# Reading a minibinder's interface with a CHAD domain-containing protein

The target is a CHAD domain-containing protein from Sandarakinorhabdus limnophila.

Target sequence: MLLDLSEWVVLHPPLPTDNARDYAARQLDRCRRKVKNAGQALVDGNDAARHRLRKRVKRLRHAVELFGSLFPASGRRARFMAALLPLQDALGALNDLVVAQSLLARIGSSRVRGAAALIGQTQRPALLATAVKAHEQVMTAPQFWR

Starting minibinder sequence: MNEKLLEAFKKIFEELIEELEERLKEAAKNGEENSERYKILKEALKIILKIYKRFKRFAREERRKRR

Structure prediction before any mutation:
């Protein structure tokens, strides 16, 4: 769930000493830290943990979209966003496998359930590996707000 | 992953898609287009098509490695 700016400010009030860039930089730092800290979900997490990581990545991308123009390094901003896209894509693909399995289970044929399980077994390890590499790329990408 | 395994998964996807399409046709034929079951079938087909598209890219990359 993405927040508009007013809801964002309510949840994370500015310090009395903040100018716009100071506030934005702290929001970007906080969101990046949450993506960093949630990365363990790719190694040993369950679906709920990976869903939380996906939400953290969406919030970081939204923060870049919301605050990014305050920072003049447009090339670094573009590179940071470019690093985020593969991570978001891989996490979305992992989520698609979860949603597909849930929906196909409700359709209620053993053939359909078997196909869903086999598809998941084939694609999930590669998607997890892609997400791990993409997470590392985000963590090493230039922080345009510094 | 070898060629025979990639072809087996392709067949699994195609059979699954065909079954979902057949169930959608039957539900529409019975006037059930507003039912919860029809909505579930439509969403399942939509998601499976997304997954199949990604599988096809994966299969193309695996074949390129064997050139």
């Amino acid at each position: 769930m993405l927040l508009d700016l007013s809801e964002w400010v309510v949840l994370h009030p500015p310090l009395p000493t903040d100018n716009a860039r100071d506030y934005a930089a702290r929001q970007l730092d906080r969101c990046r830290r949450k993506v960093k800290n949630a990365g363990q979900a790719l190694v040993d997490g369950n679906d709920a943990a990976r869903h939380r990581l996906r939400k953290r990545v969406k919030r970081l991308r939204h923060a870049v979209e919301l605050f990014g123009s305050l920072f003049p390094a447009s090339g670094r901003r573009a590179r940071f966003m470019a690093a985020l896209l593969p991570l978001q894509d891989a996490l979305g693909a992992l989520n698609d496998l979860v949603v597909a399995q849930s929906l196909l289970a409700r359709i209620g044929s053993s053939r359909v359930r078997g196909a869903a399980a086999l598809i998941g077994q084939t694609q999930r390890p590669a998607l997890l590996a892609t997400a791990v590499k993409a997470h590392e790329q985000v963590m090493t990408a230039p922080q345009f707000w510094r | 992953m070898n060629e025979k395994l990639l072809e087996a998964f392709k067949k699994i996807f195609e059979e699954l898609i065909e079954e979902l399409e057949e169930r959608l046709k039957e539900a529409a034929k019975n006037g059930e287009e507003n039912s919860e079951r029809y909505k579930i079938l439509k969403e399942a087909l939509k998601i499976i098509l997304k997954i199949y598209k990604r599988f096809k890219r994966f299969a193309r990359e695996e074949r390129r490695k064997r050139r």

Every structure here is computed, and every statement about binding is inferred from those structures rather than measured.

## Beside target Ile107 and Asp96

Round 1 mutates the binder's arginine 23 to tyrosine, and the result is a large predicted loss against the starting design. Arg23, on the binder's first helix, rests against target Ile107, whereas tyrosine finds no lasting partner. Arginine's flexible hydrocarbon stem can cover a hydrophobic side chain, and a rigid ring may be unable to follow the same path. The starting design remains the current lead, the design on which the next mutation is made.

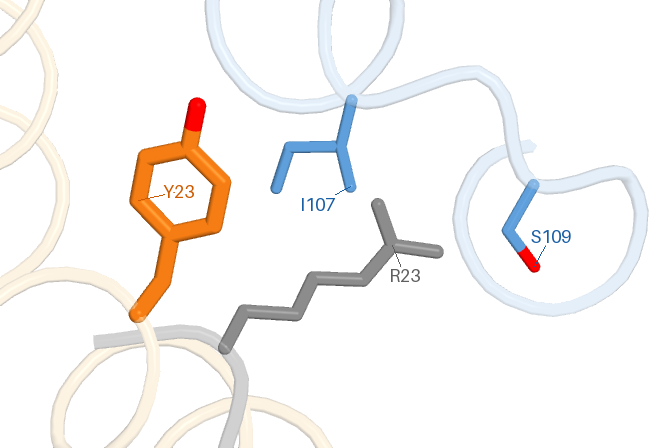
Binder arginine 23 (gray) to tyrosine (orange), with target Ile107 and Ser109 in blue. These views use one predicted model apiece and draw its polar contacts as dashes; the text follows the consensus of the predictions, so the two can differ.

Round 2 changes lysine 50 to valine and phenylalanine 55 to tyrosine, both on the binder's second helix, for a predicted loss. Binder Lys50 forms a salt bridge, a pairing of opposite charges, with target Asp96, which valine only grazes. The bridge from binder Arg54 to target Asp89 also disappears, while either ring at position 55 just brushes target Gln123. Lost charge pairing is a plausible cause, although the mutations cannot be judged separately. Neither is kept.

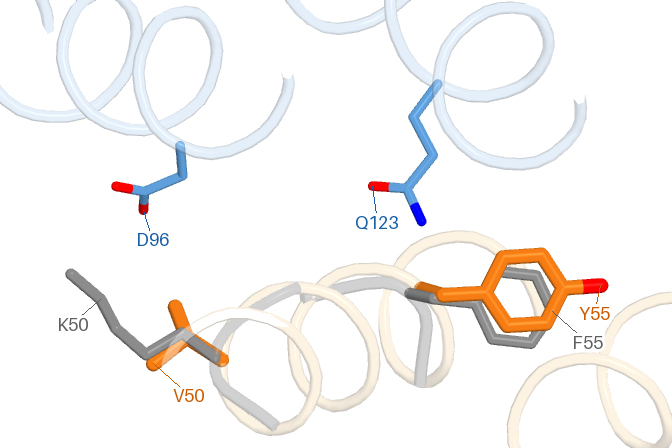
Binder lysine 50 to valine and phenylalanine 55 to tyrosine, with target Asp96 and Gln123.

In round 3, isoleucine 51 to asparagine brings a large predicted loss and is discarded. Binder Ile51 sits against target Asp96 and Leu97, and with asparagine there the binder can no longer be placed reliably on the target. The side chains are similar in size, so polarity is the likelier problem: burying an amide is costly unless it finds hydrogen-bond partners.

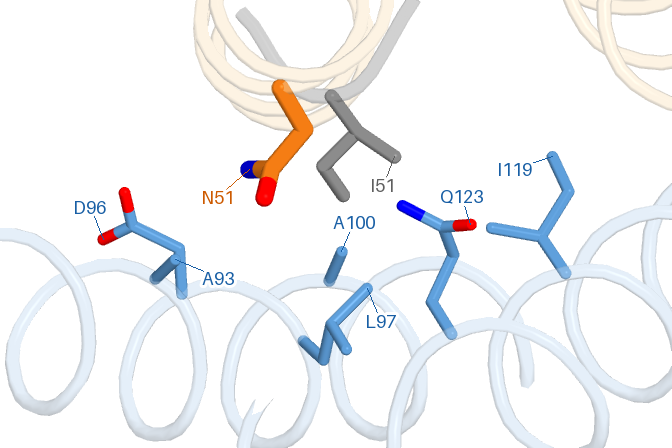
Binder isoleucine 51 to asparagine, among target Ala93, Asp96, Leu97, Ala100, Ile119 and Gln123.

## The margins of the interface

Round 4 combines leucine 24 to isoleucine with leucine 49 to glutamine and yields a predicted gain, so both enter the current lead. Neither binder position, 24 on the first helix or 49 on the second, holds a consistent contact with the target before or after. Elsewhere, binder Lys50 now lies closely against its salt-bridge partner, target Asp96. The mutations may subtly adjust how the helices sit, but the contacts do not establish a mechanism or show which one matters.

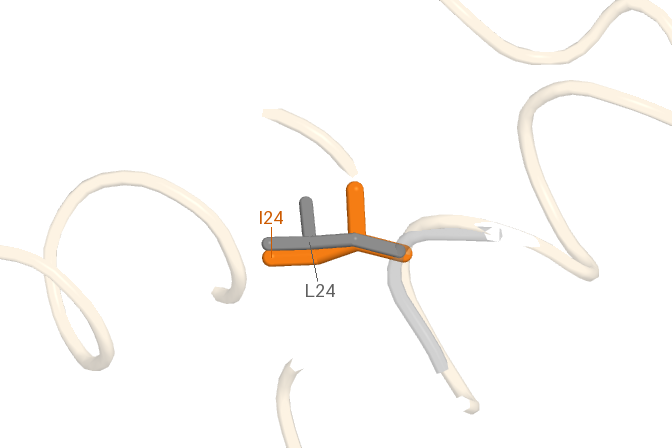
Binder leucine 24 to isoleucine, with no target residue near enough to draw.

Round 5 takes arginine 37 to histidine, a predicted gain that is also carried forward. Arg37, early in the binder's second helix, donates a hydrogen bond to the backbone of target Ile107, while histidine keeps no regular contact with the target. The contacts do not explain this gain. It is a useful reminder that a hydrogen bond seen in a model can be dispensable.

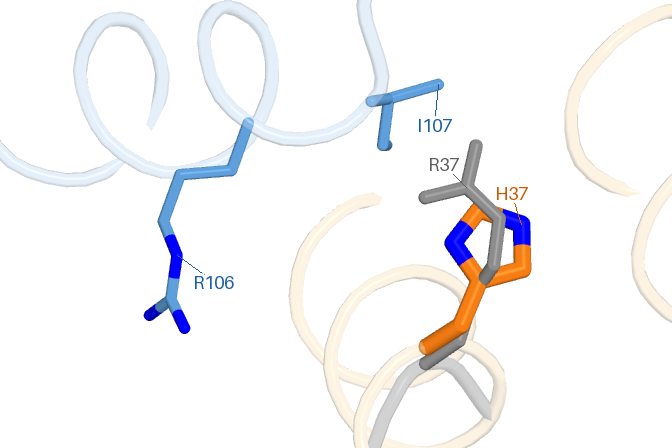
Binder arginine 37 to histidine, near target Arg106 and Ile107.

## Around target Leu104

Round 6, isoleucine 48 to phenylalanine, produces a large predicted loss against the current lead. Ile48 on the binder's second helix meets target Leu104, but the phenylalanine variant has no dependable docked arrangement. Both residues are hydrophobic, which suggests that the trouble is size or shape. A closely fitted site may have no room for an aromatic ring, and Ile48 stays.

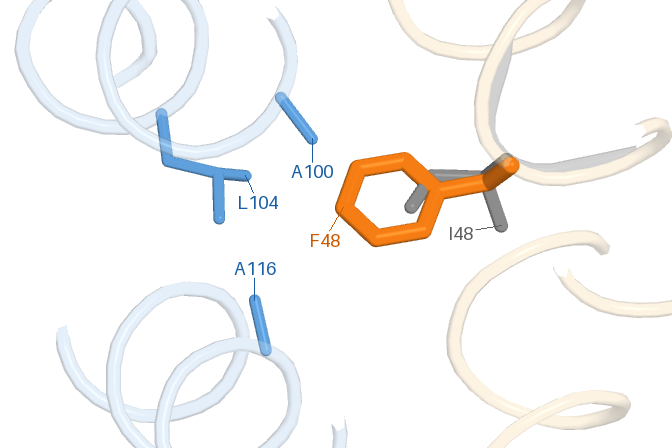
Binder isoleucine 48 to phenylalanine, with target Ala100, Leu104 and Ala116.

Changing leucine 16 to isoleucine in round 7 gives a predicted loss. From the binder's first helix, Leu16 reaches target Leu104 and Val112. Isoleucine contacts target Ala115 instead, and binder Phe9 picks up target Ile119. These isomers differ in where they branch, and isoleucine's branch near the backbone probably draws bulk away from the patch that leucine covers. The current lead keeps leucine.

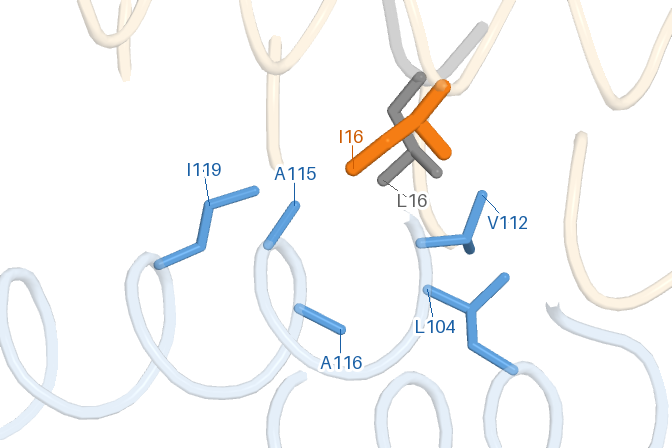
Binder leucine 16 to isoleucine, with target Leu104, Val112, Ala115, Ala116 and Ile119.

## The acidic patch at target Asp89 and Asp96

Round 8 pairs glutamate 43 to aspartate with lysine 50 to arginine, and the pair is dropped after a predicted loss. Binder Glu43 leans on target Leu103, which the shorter aspartate scarcely reaches, although binder Ala44 gains contact with it. Arginine at position 50 retains the salt bridge to target Asp96 but lacks lysine's close fit against that residue. Both charges are preserved, so poorer packing is a reasonable inference, with the share of each mutation unknown.

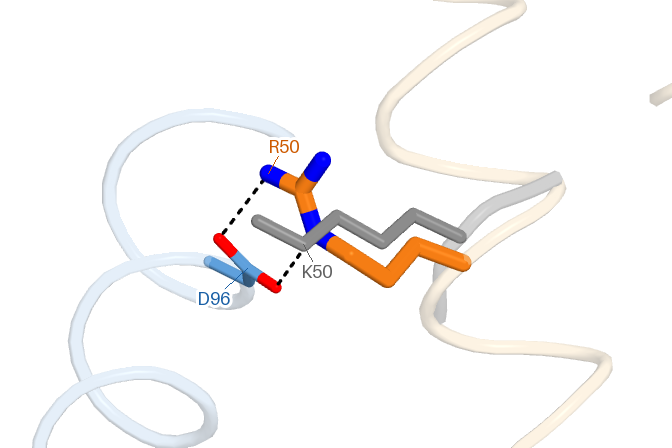
Binder lysine 50 to arginine, opposite target Asp96.

In round 9, arginine 54 to lysine leads to a large predicted loss. Binder Arg54 bridges to target Asp89 and also lies across target Ala93. Lysine keeps the bridge but gives up the alanine contact. Positive charge alone therefore seems insufficient, and arginine's longer reach and broad, flat tip may be what suit this surface. Arg54 is retained.

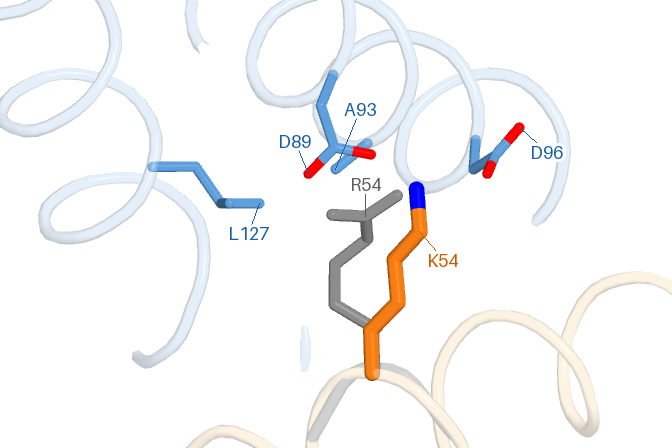
Binder arginine 54 to lysine, with target Asp89, Ala93, Asp96 and Leu127.

Round 10 mutates lysine 50 to isoleucine, and the predicted loss is large. The salt bridge and close packing with target Asp96 dwindle to a glancing contact. New interactions appear, a backbone hydrogen bond between binder Ile51 and target Gln123 and a bridge from binder Arg54 to target Asp96, but they evidently do not compensate. Together with the valine and arginine variants, this suggests that position 50 benefits from both lysine's charge and its fit. The current lead is unchanged.

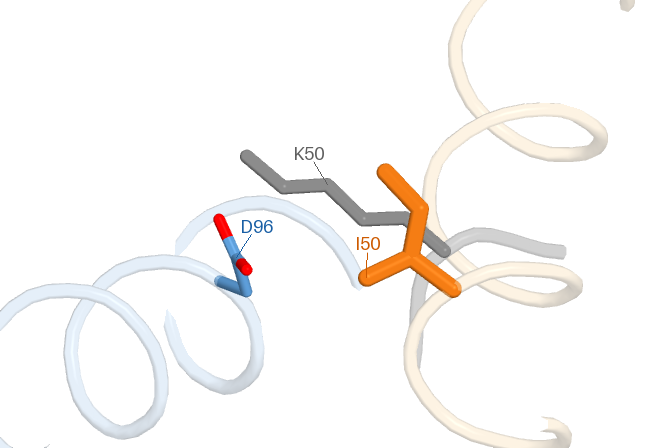
Binder lysine 50 to isoleucine, beside target Asp96.

## Along the target helix from Asp89 to Ile107

Round 11 introduces leucine 20 to tyrosine together with isoleucine 40 to glutamate, and a large predicted loss rules the pair out. In the current lead, Leu20 on the first helix touches target Leu104, and Ile40 on the second lies against target Arg106 and Ile107. The variant's placement is too uncertain for its contacts to be read. Both mutations put polar groups where hydrocarbon met the target, so this round alone cannot assign the damage.

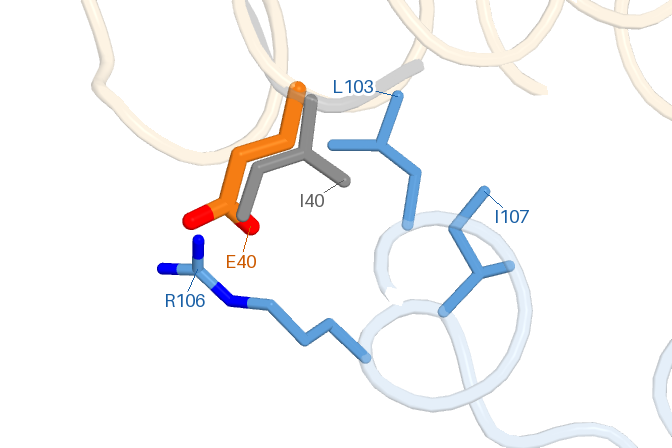
Binder isoleucine 40 to glutamate, with the variant laid onto the earlier design's pose beside target Leu103, Arg106 and Ile107.

With arginine 54 to glutamine, round 12 shows a large predicted loss. The neutral side chain forfeits the salt bridge to target Asp89 and only skims target Ala93, Asp96 and Leu127. Binder Phe55 settles against target Gln123 without rescuing the design. Lysine and glutamine have now both fallen short here, consistent with a need for charge and surface coverage together, and arginine stays.

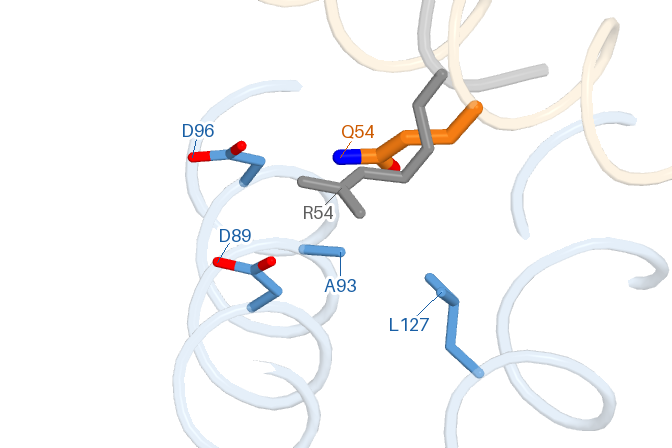
Binder arginine 54 to glutamine, with target Asp89, Ala93, Asp96 and Leu127.

Round 13 makes the leucine 20 to tyrosine mutation alone and returns a large predicted loss. Where binder Leu20 fits against target Leu104, tyrosine leaves the complex without a trustworthy arrangement, perhaps because its ring is too bulky or its hydroxyl has no partner. This mutation is thus enough to cause a loss like that in round 11, although the effect of glutamate alone at binder position 40 remains unknown. Leu20 is kept.

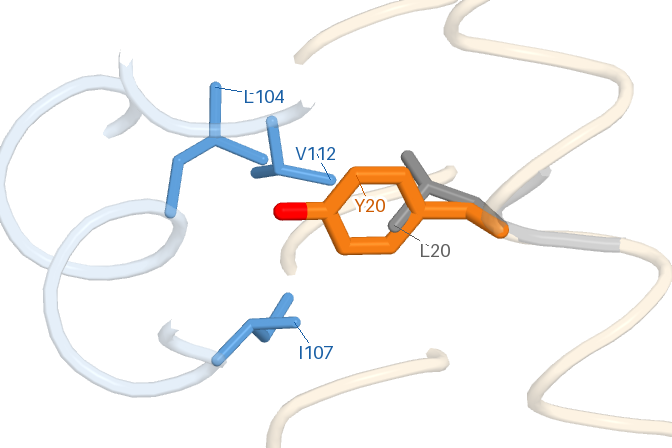
Binder leucine 20 to tyrosine, with the variant superimposed on the earlier design's pose near target Leu104, Ile107 and Val112.

## Across the target's hydrophobic face

Round 14 changes phenylalanine 9 to methionine for a predicted gain, and Met9 joins the current lead. Phe9, near the start of the binder's first helix, covers target Leu118 and Thr122. Methionine holds those contacts and extends to target Ile119. Its flexible, unbranched chain may follow this uneven, largely nonpolar surface more closely than a flat ring can.

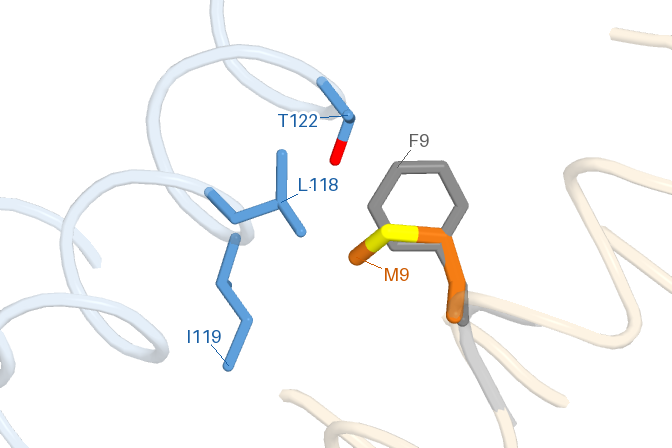
Binder phenylalanine 9 to methionine, with target Leu118, Ile119 and Thr122.

In round 15, isoleucine 12 to valine and isoleucine 47 to leucine leave predicted binding essentially unchanged. At binder position 12, the smaller valine keeps target Ala115 and Ile119 but lets go of Leu118. At position 47, leucine meets target Asp96, Val99 and Ala100 just as isoleucine does, and nearby binder Ala44 gains target Leu103. These sites may tolerate similar aliphatic residues, though opposing effects could also cancel. Neither mutation is adopted.

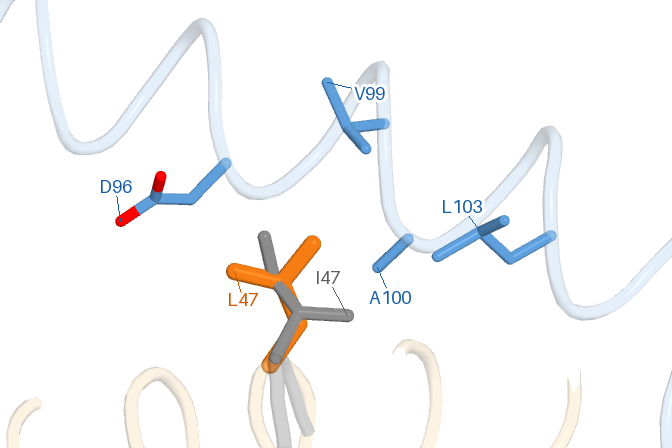
Binder isoleucine 47 to leucine, with target Asp96, Val99, Ala100 and Leu103.

Round 16 turns isoleucine 40 to alanine, at a large predicted loss. In the current lead, binder Ile40 spans target Leu103, Arg106 and Ile107, all of which alanine's methyl group hardly reaches. The salt bridge from binder Glu36 to target Arg106 goes too. Binder Arg23 gains a hydrogen bond to the backbone of target Ile107, and binder Ala44 contacts target Leu103, but these do not make up the difference. Ile40 stays, probably supplying hydrophobic coverage and perhaps helping to orient target Arg106.

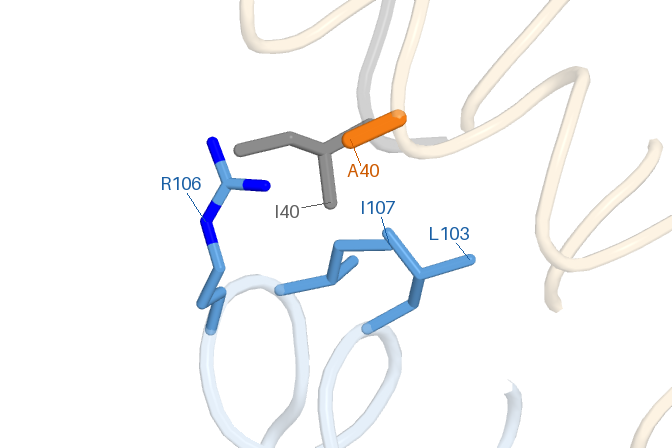
Binder isoleucine 40 to alanine, facing target Leu103, Arg106 and Ile107.

Glutamate 19 to aspartate, in round 17, makes no appreciable predicted difference and is not carried forward. Either side chain makes only light contact with target Val112, and binder Ile40 loses touch with target Ile107 in the variant. Binder Glu19 bridges to target Arg111 in the starting design, but that bridge is already absent from the current lead, which may explain why shortening the side chain matters so little.

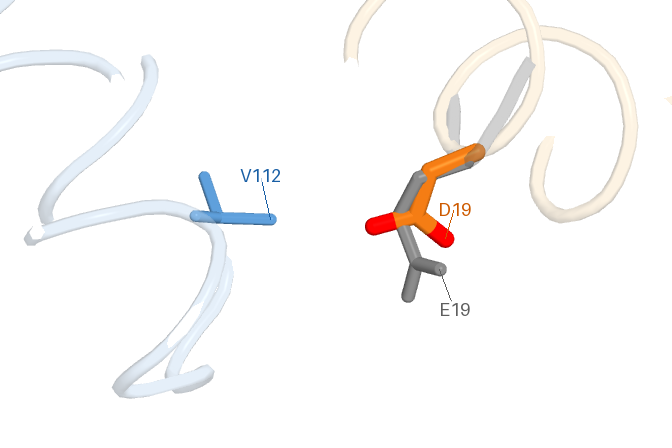
Binder glutamate 19 to aspartate, near target Val112.

Round 18 couples phenylalanine 13 to leucine with leucine 41 to isoleucine, and a predicted loss follows. Binder position 13 still meets target Ile119, and position 41 still meets target Ile107. The differences lie elsewhere: binder Glu36 loses its bridge to target Arg106, binder Lys50 loses its close packing with target Asp96, and binder Ala44 gains target Leu103. Changes of shape may shift the helices enough to disturb other contacts, but neither mutation can be singled out, and both are set aside.

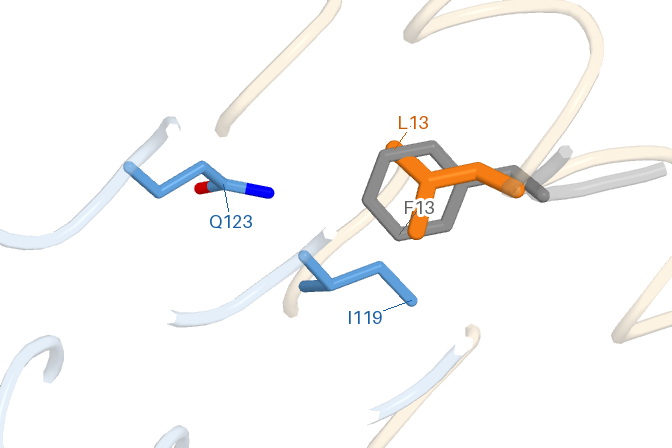
Binder phenylalanine 13 to leucine, with target Ile119 and Gln123.

## The whole interface

The best design overall is the one from round 14, a large predicted gain over the start with a confidently modelled interface. It carries phenylalanine 9 to methionine, leucine 24 to isoleucine, arginine 37 to histidine and leucine 49 to glutamine.

Final sequence: MNEKLLEAMKKIFEELIEELEERIKEAAKNGEENSEHYKILKEALKIIQKIYKRFKRFAREERRKRR

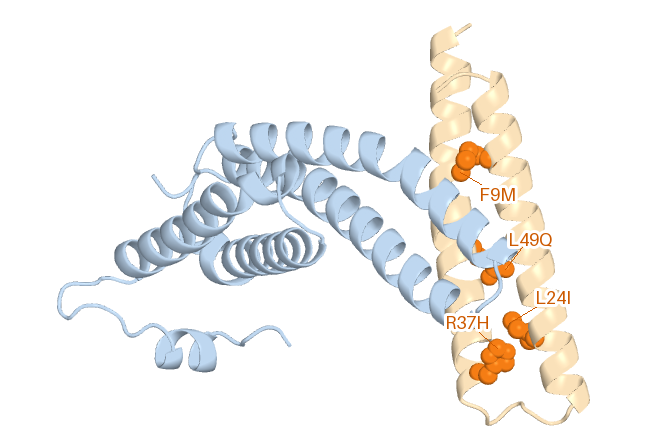
The final complex, with the target in pale blue, the binder in pale orange and the side chains that differ from the start as orange spheres.

The predictions favor a binder whose two helices present a closely fitted hydrophobic face. On the first, they favor flexible Met9 over target Leu118, Ile119 and Thr122, supported by binder Ile12 and Phe13, with leucines at binder positions 16 and 20 against target Leu104. On the second, they favor substantial aliphatic side chains: Ile40 and Leu41 around target Ile107, Ile47 over target Val99 and Ala100, Ile48 against target Leu104, and Ile51 against target Asp96 and Leu97. Binder positions 12, 19 and 47 appear to allow conservative changes, although 12 and 47 are tested only together.

Around that face, the predictions favor charged residues that also fit the surface, especially binder Lys50 at target Asp96 and binder Arg54 at target Asp89 and Ala93. Binder Arg23 covers target Ile107, and binder Glu36 pairs with target Arg106. Binder His37 and the combination of Ile24 and Gln49 are favored as well, for reasons that direct contacts leave unexplained.

The binder mutations to avoid, according to these predictions, are aromatic rings at positions 20, 23 and 48, a polar residue at 51, a very small one at 40, and uncharged replacements at 50 and 54. Even isoleucine for leucine at 16 or lysine for arginine at 54 is disfavored, so the modelled interface asks for the shape of a side chain as well as its chemical class.